Target, a universal stress protein from Litoribrevibacter: MTNYSTILLAVDLSEESEKVIEPAKTFVNAFGSKIHVLHTIEPFAFAFGGDIPFDVVEIQDQLIEHAKENMRQLINKTGIEVVETDVVVGSVNAEVHRKAKEIDADLVIVGSHGRHGLALLLGSHASDVIHHAEYDVLAVRI

Starting minibinder: SEIEKFLRMVLRASGGDVEFVVRLLYRLIKERPEEFLRVLEELEKNPEFREQARRIRELVKERFGY

The two are predicted to dock like this:
């Protein structure tokens, strides 16, 4: 039986991300869990094969810095104690699985009613993430 | 269009922060205003982004005079 010692919290940094944070705080209180927070940004290189009038690398970098600031604000606003926050570029399913294995997570917490949360659960084979997982998954209705 | 797809991805990645998006795309808005406005019209047809596109149009009117 898992004791939920290490939890990965996957957030989309939308206005509703606070609703995912509140259940995570309950696990900290109940189990003394160590919380890692992850946000994934899809790479722009996969999205465009044609001409756009922008430096895609510069745009990606600015979006990463913006996301890091939003992450910082979310942590400060909610007051959740976390061990790590991380903003990465990649596919959501792959980066969540990779991070969960890296930290040896017992539980992954995601939102279920946000578009990004649904993509995490129902995107390109959300069931594959769950079936291959060595961790429990909690979908928070938001 | 490819610019509309780009705008959708930027809006998603910014968490819907239209102030940041207008600042990020400042050069496109300034240099190609008619193309940008056509892209906004295209974006407004998508229910997911309709409100955000309208907010962007208002910011562009305020800051660029369109």
């Amino acid at each position: 039986m898992t004791n939920y010692s290490t939890i990965l919290l996957a957030v989309d940094l939308s206005e509703e991300s606070e609703k995912v944070i509140e259940p995570a705080k309950t696990f900290v209180n109940a189990f003394g869990s160590k919380i890692h927070v992850l946000h994934t940004i899809e790479p722009f290189a996969f999205a465009f094969g044609g001409d756009i009038p922008f430096d895609v690398v510069e745009i990606q970098d600015q979006l990463i810095e913006h996301a890091k600031e939003n992450m910082r604000q979310l942590i400060n606003k909610t007051g959740i104690e976390v061990v790590e926050t991380d903003v990465v570029v990649g596919s959501v399913n792959a980066e969540v699985h990779r991070k969960a294995k890296e930290i040896d997570a017992d539980l992954v917490i995601v939102g279920s009613h946000g578009r990004h949360g649904l993509a995490l659960l129902l995107g390109s084979h959300a069931s594959d993430v769950i079936h291959h997982a060595e961790y429990d998954v909690l979908a928070v209705r938001i | 269009s490819e610019i509309e797809k780009f705008l959708r991805m930027v809006l998603r990645a910014s968490g819907g922060d239209v102030e940041f998006v207008v600042r990020l795309l400042y050069r496109l808005i300034k240099e190609r205003p008619e193309e940008f406005l056509r892209v906004l019209e295209e974006l407004e047809k998508n229910p997911e982004f309709r409100e955000q596109a309208r907010r962007i149009r208002e910011l562009v009117k305020e800051r660029f005079g369109y």

Nothing here is measured in a lab: every structure is a prediction, and each effect is judged from the computed interface.

## Step 1: F20A, L25D

Both edits sit in binder helix 2, where F20 lies against target Q62, L63 and H66, and L25 meets target F54. Note on this pair: predicted affinity weakens sharply, so the starting design stays. The variant cannot be placed reliably on the target. Removing a large ring and putting a charge beside a phenylalanine could each be costly, but their effects are not separated.

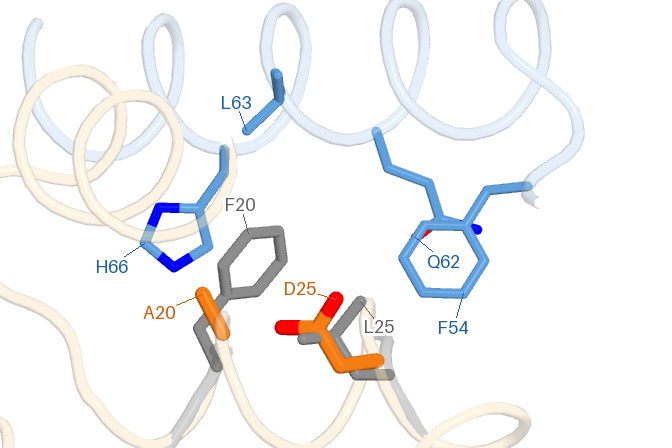
F20A and L25D by target F54, Q62, L63 and H66, with old side chains gray, new ones orange and target residues blue. Here and below, any dashes link polar atoms that lie close in one sampled model; the text follows the consensus of the predictions, so the two can differ.

## Step 2: E2D

Binder E2, at the start of helix 1, only grazes target F48, G49, D51 and I52. On a quick pass, E2D seems neutral for predicted binding and is not kept. D2 rests on target F48 and hydrogen-bonds to the backbone of G49. Such an edge hydrogen bond may gain little over one made with water.

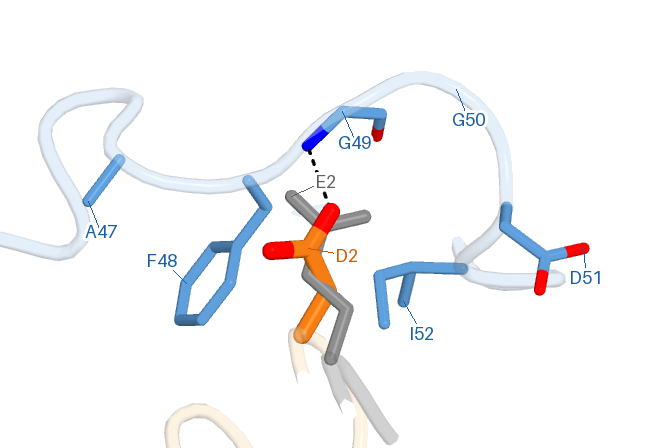
E2D beside the target stretch from A47 to I52.

## Step 3: L24Q, L25R, L28F

In binder helix 2, L24 touches target I59, Q62 and L63, while L25 and L28 touch target F54. Relative to the best design so far, this variant is predicted to bind worse and is dropped. No dependable pose emerges. Two polar side chains on a hydrophobic face are a plausible cause, though the bulkier F28 may contribute.

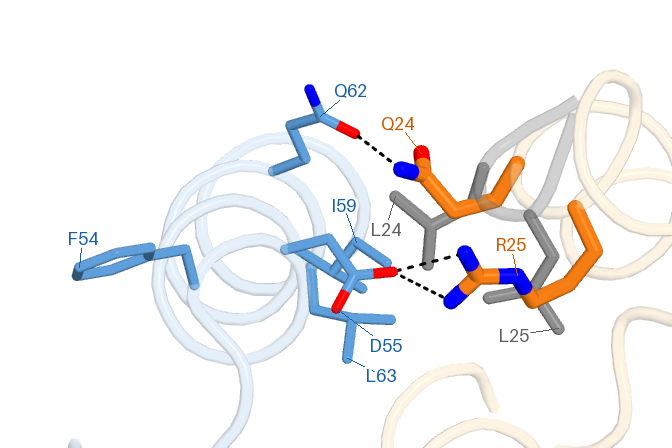
L24Q and L25R near target F54, I59, Q62 and L63.

## Step 4: F6I, S14A, L24M

Binder F6, in helix 1, sits among target F44, F48, I52, F54 and I59. Binder S14 skims target L63, H66 and N70, and L24 meets target I59, Q62 and L63. Predicted binding change: a decrease, so none of the edits is kept.

I6 keeps target F48, I52 and F54 but loses F44 and I59. M24 holds the same partners, A14 stays marginal, and binder E2 gains target I52. Isoleucine's branch near the backbone may fit this cluster poorly, although the edit is not isolated.

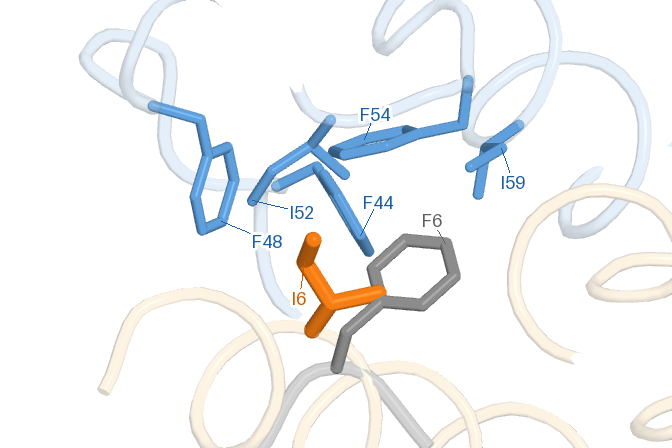
F6I among target F44, F48, I52, F54 and I59.

## Step 5: E2G

This edit removes the side chain of binder E2, which brushes target F48, G49, D51 and I52. Note on E2G: predicted affinity stays about as it is, and the starting design is retained. G2 has only faint contact with target F48 and I52, and the glutamate apparently contributes little.

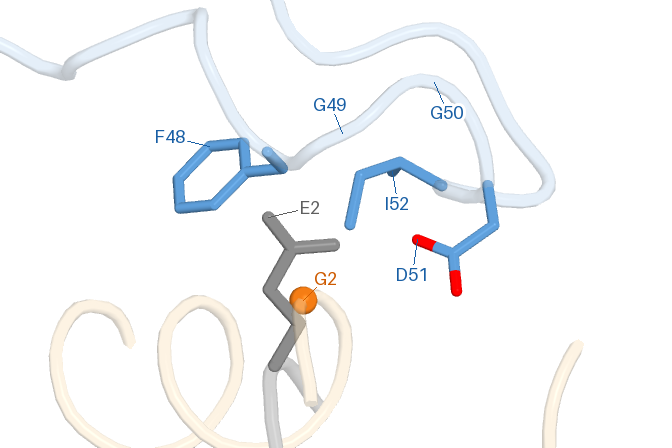
E2G beside target residues F48 to I52.

## Step 6: I3M, R12Q

In binder helix 1, I3 rests on target P53, and R12 lies against the similarly charged target R115. At first look, the pair seems to help predicted binding, and both edits carry forward.

M3 reaches target F48, I52 and F54, while Q12 just grazes target D12. Binder E2, K5 and F6 all gain contact with target F46. Relief of charge repulsion and better hydrophobic packing are both plausible, and neither edit can take sole credit.

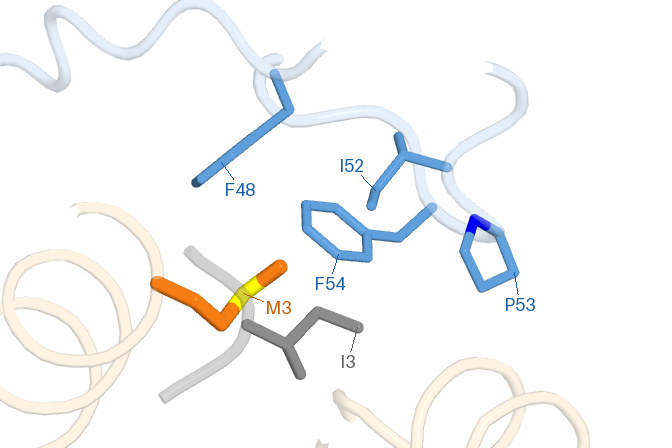
I3M with target F48, I52, P53 and F54.

## Step 7: E2M, M9Y, G15Q

Binder E2 now touches target F46 and F48, and M9, in helix 1, meets target E42, F44 and F46. Binder G15, in the following loop, is only fleetingly near target L13 and S14. Against the best design so far, this variant is expected to bind better, and all three edits carry forward.

Y9 hydrogen-bonds to the backbone of target E42 and nestles against P43, F44 and L63. Q15 lies on target L13 and hydrogen-bonds to N70. M2 only skims target F48, binder M3 loses that residue, and binder K5 and F6 lose target F46. The combined packing and hydrogen bonding of Y9 and Q15 may outweigh these losses, though neither is tested alone.

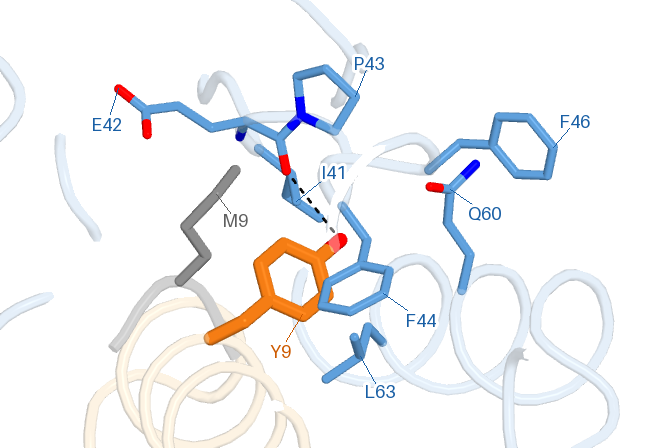
M9Y among target E42, P43, F44, F46, Q60 and L63.

## Step 8: V10I, Q15N, F20A

Binder V10, in helix 1, hardly reaches target L63. Q15 engages target L13 and N70, and F20 covers target Q62 and H66. Computed binding change: a large decrease, and the variant is discarded.

I10 now presses on target L63. N15 trades target N70 for hydrogen bonds to the L13 backbone and R115, and the backbone of binder Q12 also bonds to target R115. However, A20 retains only target H66, and binder L24 loses target I59. The added hydrogen bonds apparently cannot offset the losses; F20A, shared with step 1, is the main suspect.

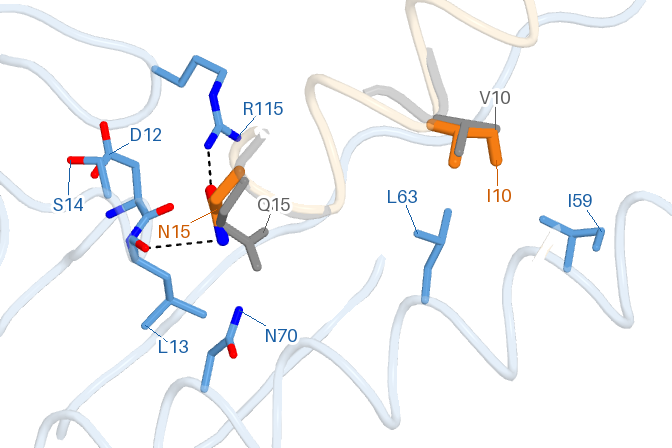
Q15N and V10I near target L13, L63, N70 and R115.

## Step 9: S14L, F20V, L24S

Binder S14, at the end of helix 1, brushes target L63 and H66. F20 lies on target Q62 and H66, and L24 on target I59 and Q62. Note on these three: modelled affinity weakens greatly, and none is kept.

L14 settles on target L63 and H66, with a backbone hydrogen bond to the histidine. V20 reaches only target H66, S24 swaps its packing for a hydrogen bond to target Q62, and binder D17 loses its hydrogen bond to target H66. The smaller side chains probably leave the target helix poorly covered.

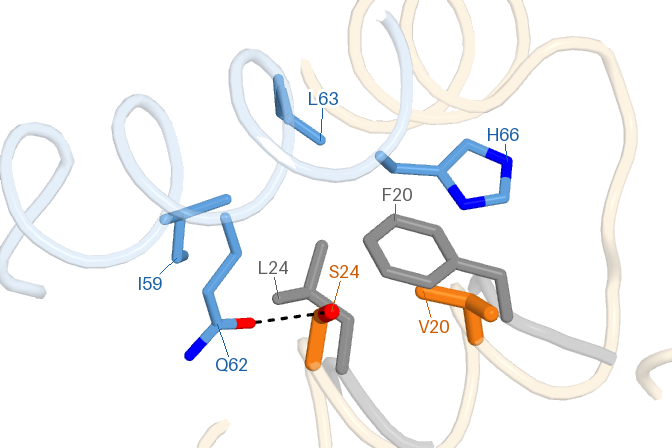
L24S and F20V facing target I59, Q62, L63 and H66.

## Step 10: Y9V, Q15E, F20Y

Binder Y9 engages target E42, P43, F44 and L63, Q15 meets target L13 and N70, and F20 meets target Q62 and H66. On a quick pass, the set seems to hurt predicted binding badly and is dropped. The pose is too uncertain to read contacts. Valine lacks tyrosine's reach and hydroxyl, but the new charge at 15 or hydroxyl at 20 could also matter.

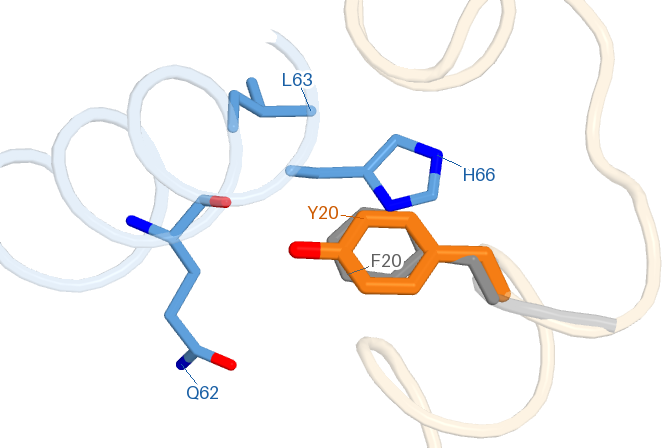
F20Y laid onto the earlier design's pose, by target Q62, L63 and H66.

## Step 11: S14L, F20V

These edits repeat step 9 with L24 intact. Binder S14 skims target L63 and H66, and F20 rests on target Q62 and H66. Relative to the best design so far, the pair is predicted to bind far worse and is not kept.

L14 contacts target L63 and H66, V20 loses target Q62, and binder D17 loses both its packing and its hydrogen bond with target H66. The large drop therefore does not require L24S. Either the missing ring or crowding by L14 may unsettle the site around the histidine.

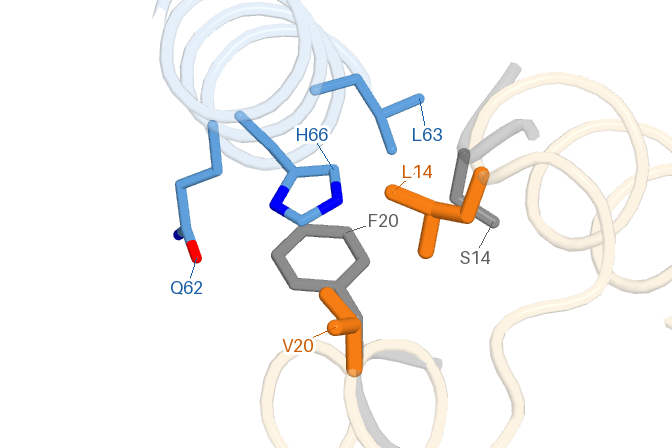
F20V and S14L around target Q62, L63 and H66.

## Step 12: F6Y

Binder F6 now sits against target F44, F54 and I59. Predicted binding change for F6Y: a decrease, so phenylalanine stays. Y6 keeps only target F44. The added hydroxyl probably suits this nonpolar cluster poorly, whether through its polarity or its extra length.

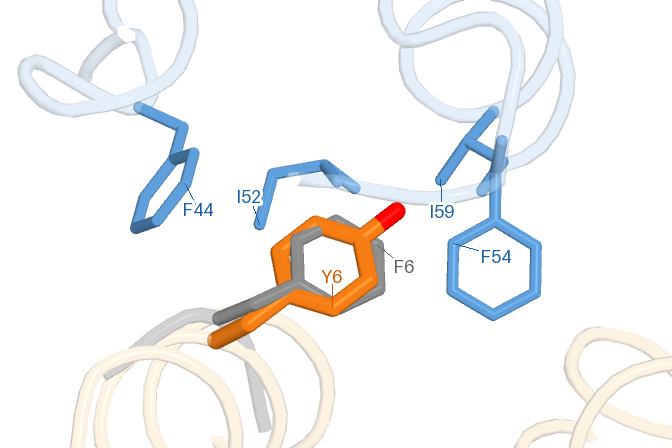
F6Y among target F44, I52, F54 and I59.

## Step 13: L24F

Binder L24 lies along target I59 and Q62. Note on L24F: computed affinity weakens, and leucine stays. F24 keeps both partners and adds target F54, while binder F6 gains target I52. The contacts do not explain the loss.

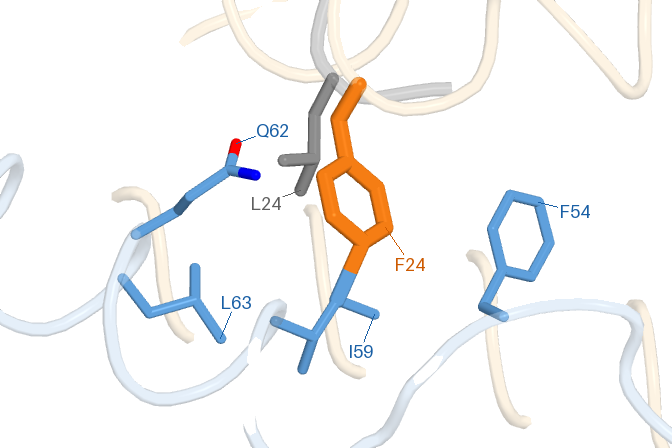
L24F beside target F54, I59, Q62 and L63.

## Step 14: F6L, F20Y, L24Y

Binder F6 touches target F44, F54 and I59, F20 touches target Q62 and H66, and L24 touches target I59 and Q62. At first look, the set seems to hurt modelled binding severely and is discarded. No trustworthy placement is found. F20Y also appears in step 10, and a ring at 24 fares poorly in step 13, so the tyrosines are plausible but unproven causes.

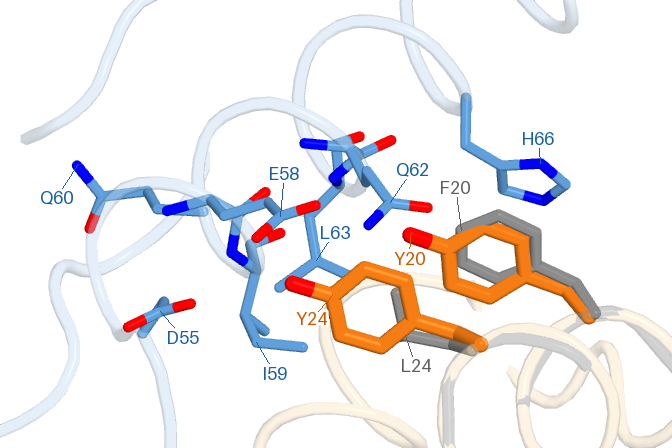
L24Y and F20Y laid onto the earlier design's pose, near target I59, Q62, L63 and H66.

## Step 15: F6L

This edit changes only binder F6, the neighbor of target F44, F54 and I59. Compared with the best design so far, F6L is expected to bind better, and it carries forward. L6 has the same partners, so those contacts alone do not explain the gain. Leucine may fit more easily while staying nonpolar. The result also points to the tyrosines, or their combination with L6, as the trouble in step 14.

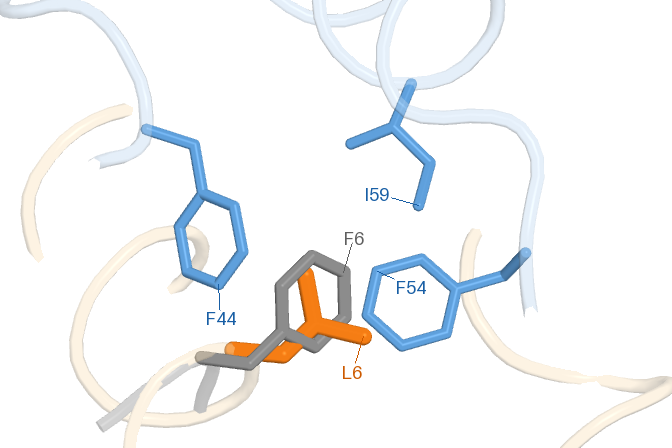
F6L against target F44, F54 and I59.

## Step 16: F20R

Binder F20 now spans target Q62, L63 and H66. Predicted binding change for F20R: a large decrease, so phenylalanine stays. R20 touches and hydrogen-bonds to target H66 but leaves Q62 and L63. Binder D17 loses its hydrogen bond to target H66, binder M2 loses target F46, and binder L6 loses target I59. Losses this widespread suggest that the phenyl ring helps seat the whole binder.

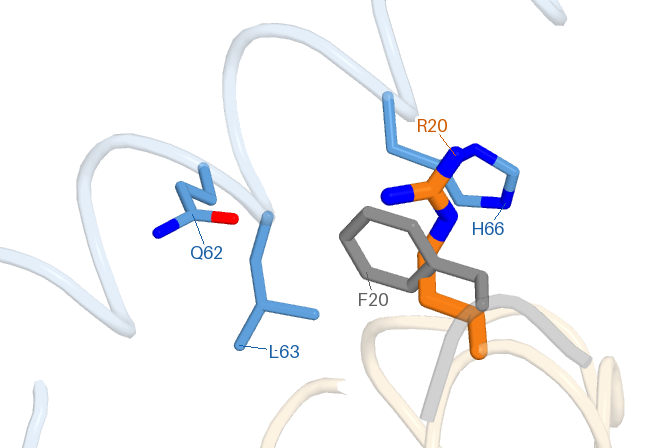
F20R by target Q62, L63 and H66.

## Final design

The overall best is the step 15 design, carrying E2M, I3M, F6L, M9Y, R12Q and G15Q. It is predicted to bind far better than the start, with a confidently modelled interface.

Final sequence: SMMEKLLRYVLQASQGDVEFVVRLLYRLIKERPEEFLRVLEELEKNPEFREQARRIRELVKERFGY

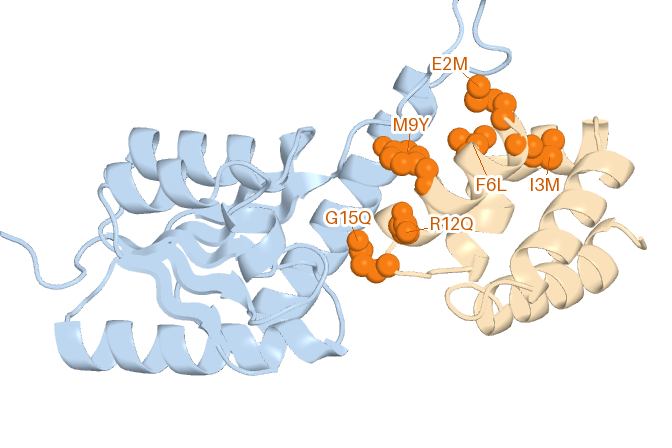
The final complex, with the target pale blue, the binder pale orange and side chains that differ from the start as orange spheres.

## What this target wants from a binder

The predictions favor a well-fitted hydrophobic face over the target's phenylalanine-rich loop and the neighboring helix. On that helix, they favor phenylalanine at binder position 20, across target Q62, L63 and H66, and leucine at 24, against target I59, Q62 and L63. Every variant changing either fares worse, though only F20R and L24F are tested alone. At binder position 6, facing target F44, F54 and I59, leucine is preferred to phenylalanine, and phenylalanine to tyrosine.

Around this core, the favored design pairs packing with hydrogen bonds: binder Y9 to target Q60 and the E42 backbone, Q15 to target N70, and D17 to target H66. It also has methionines at 2 and 3 and a neutral residue at 12. Support for these choices comes from contacts and grouped edits.

The predictions argue against small or charged replacements in the core, a hydroxyl at 6, a ring at 24, and probably a positive charge beside target R115. New hydrogen bonds do not rescue variants that give up core packing.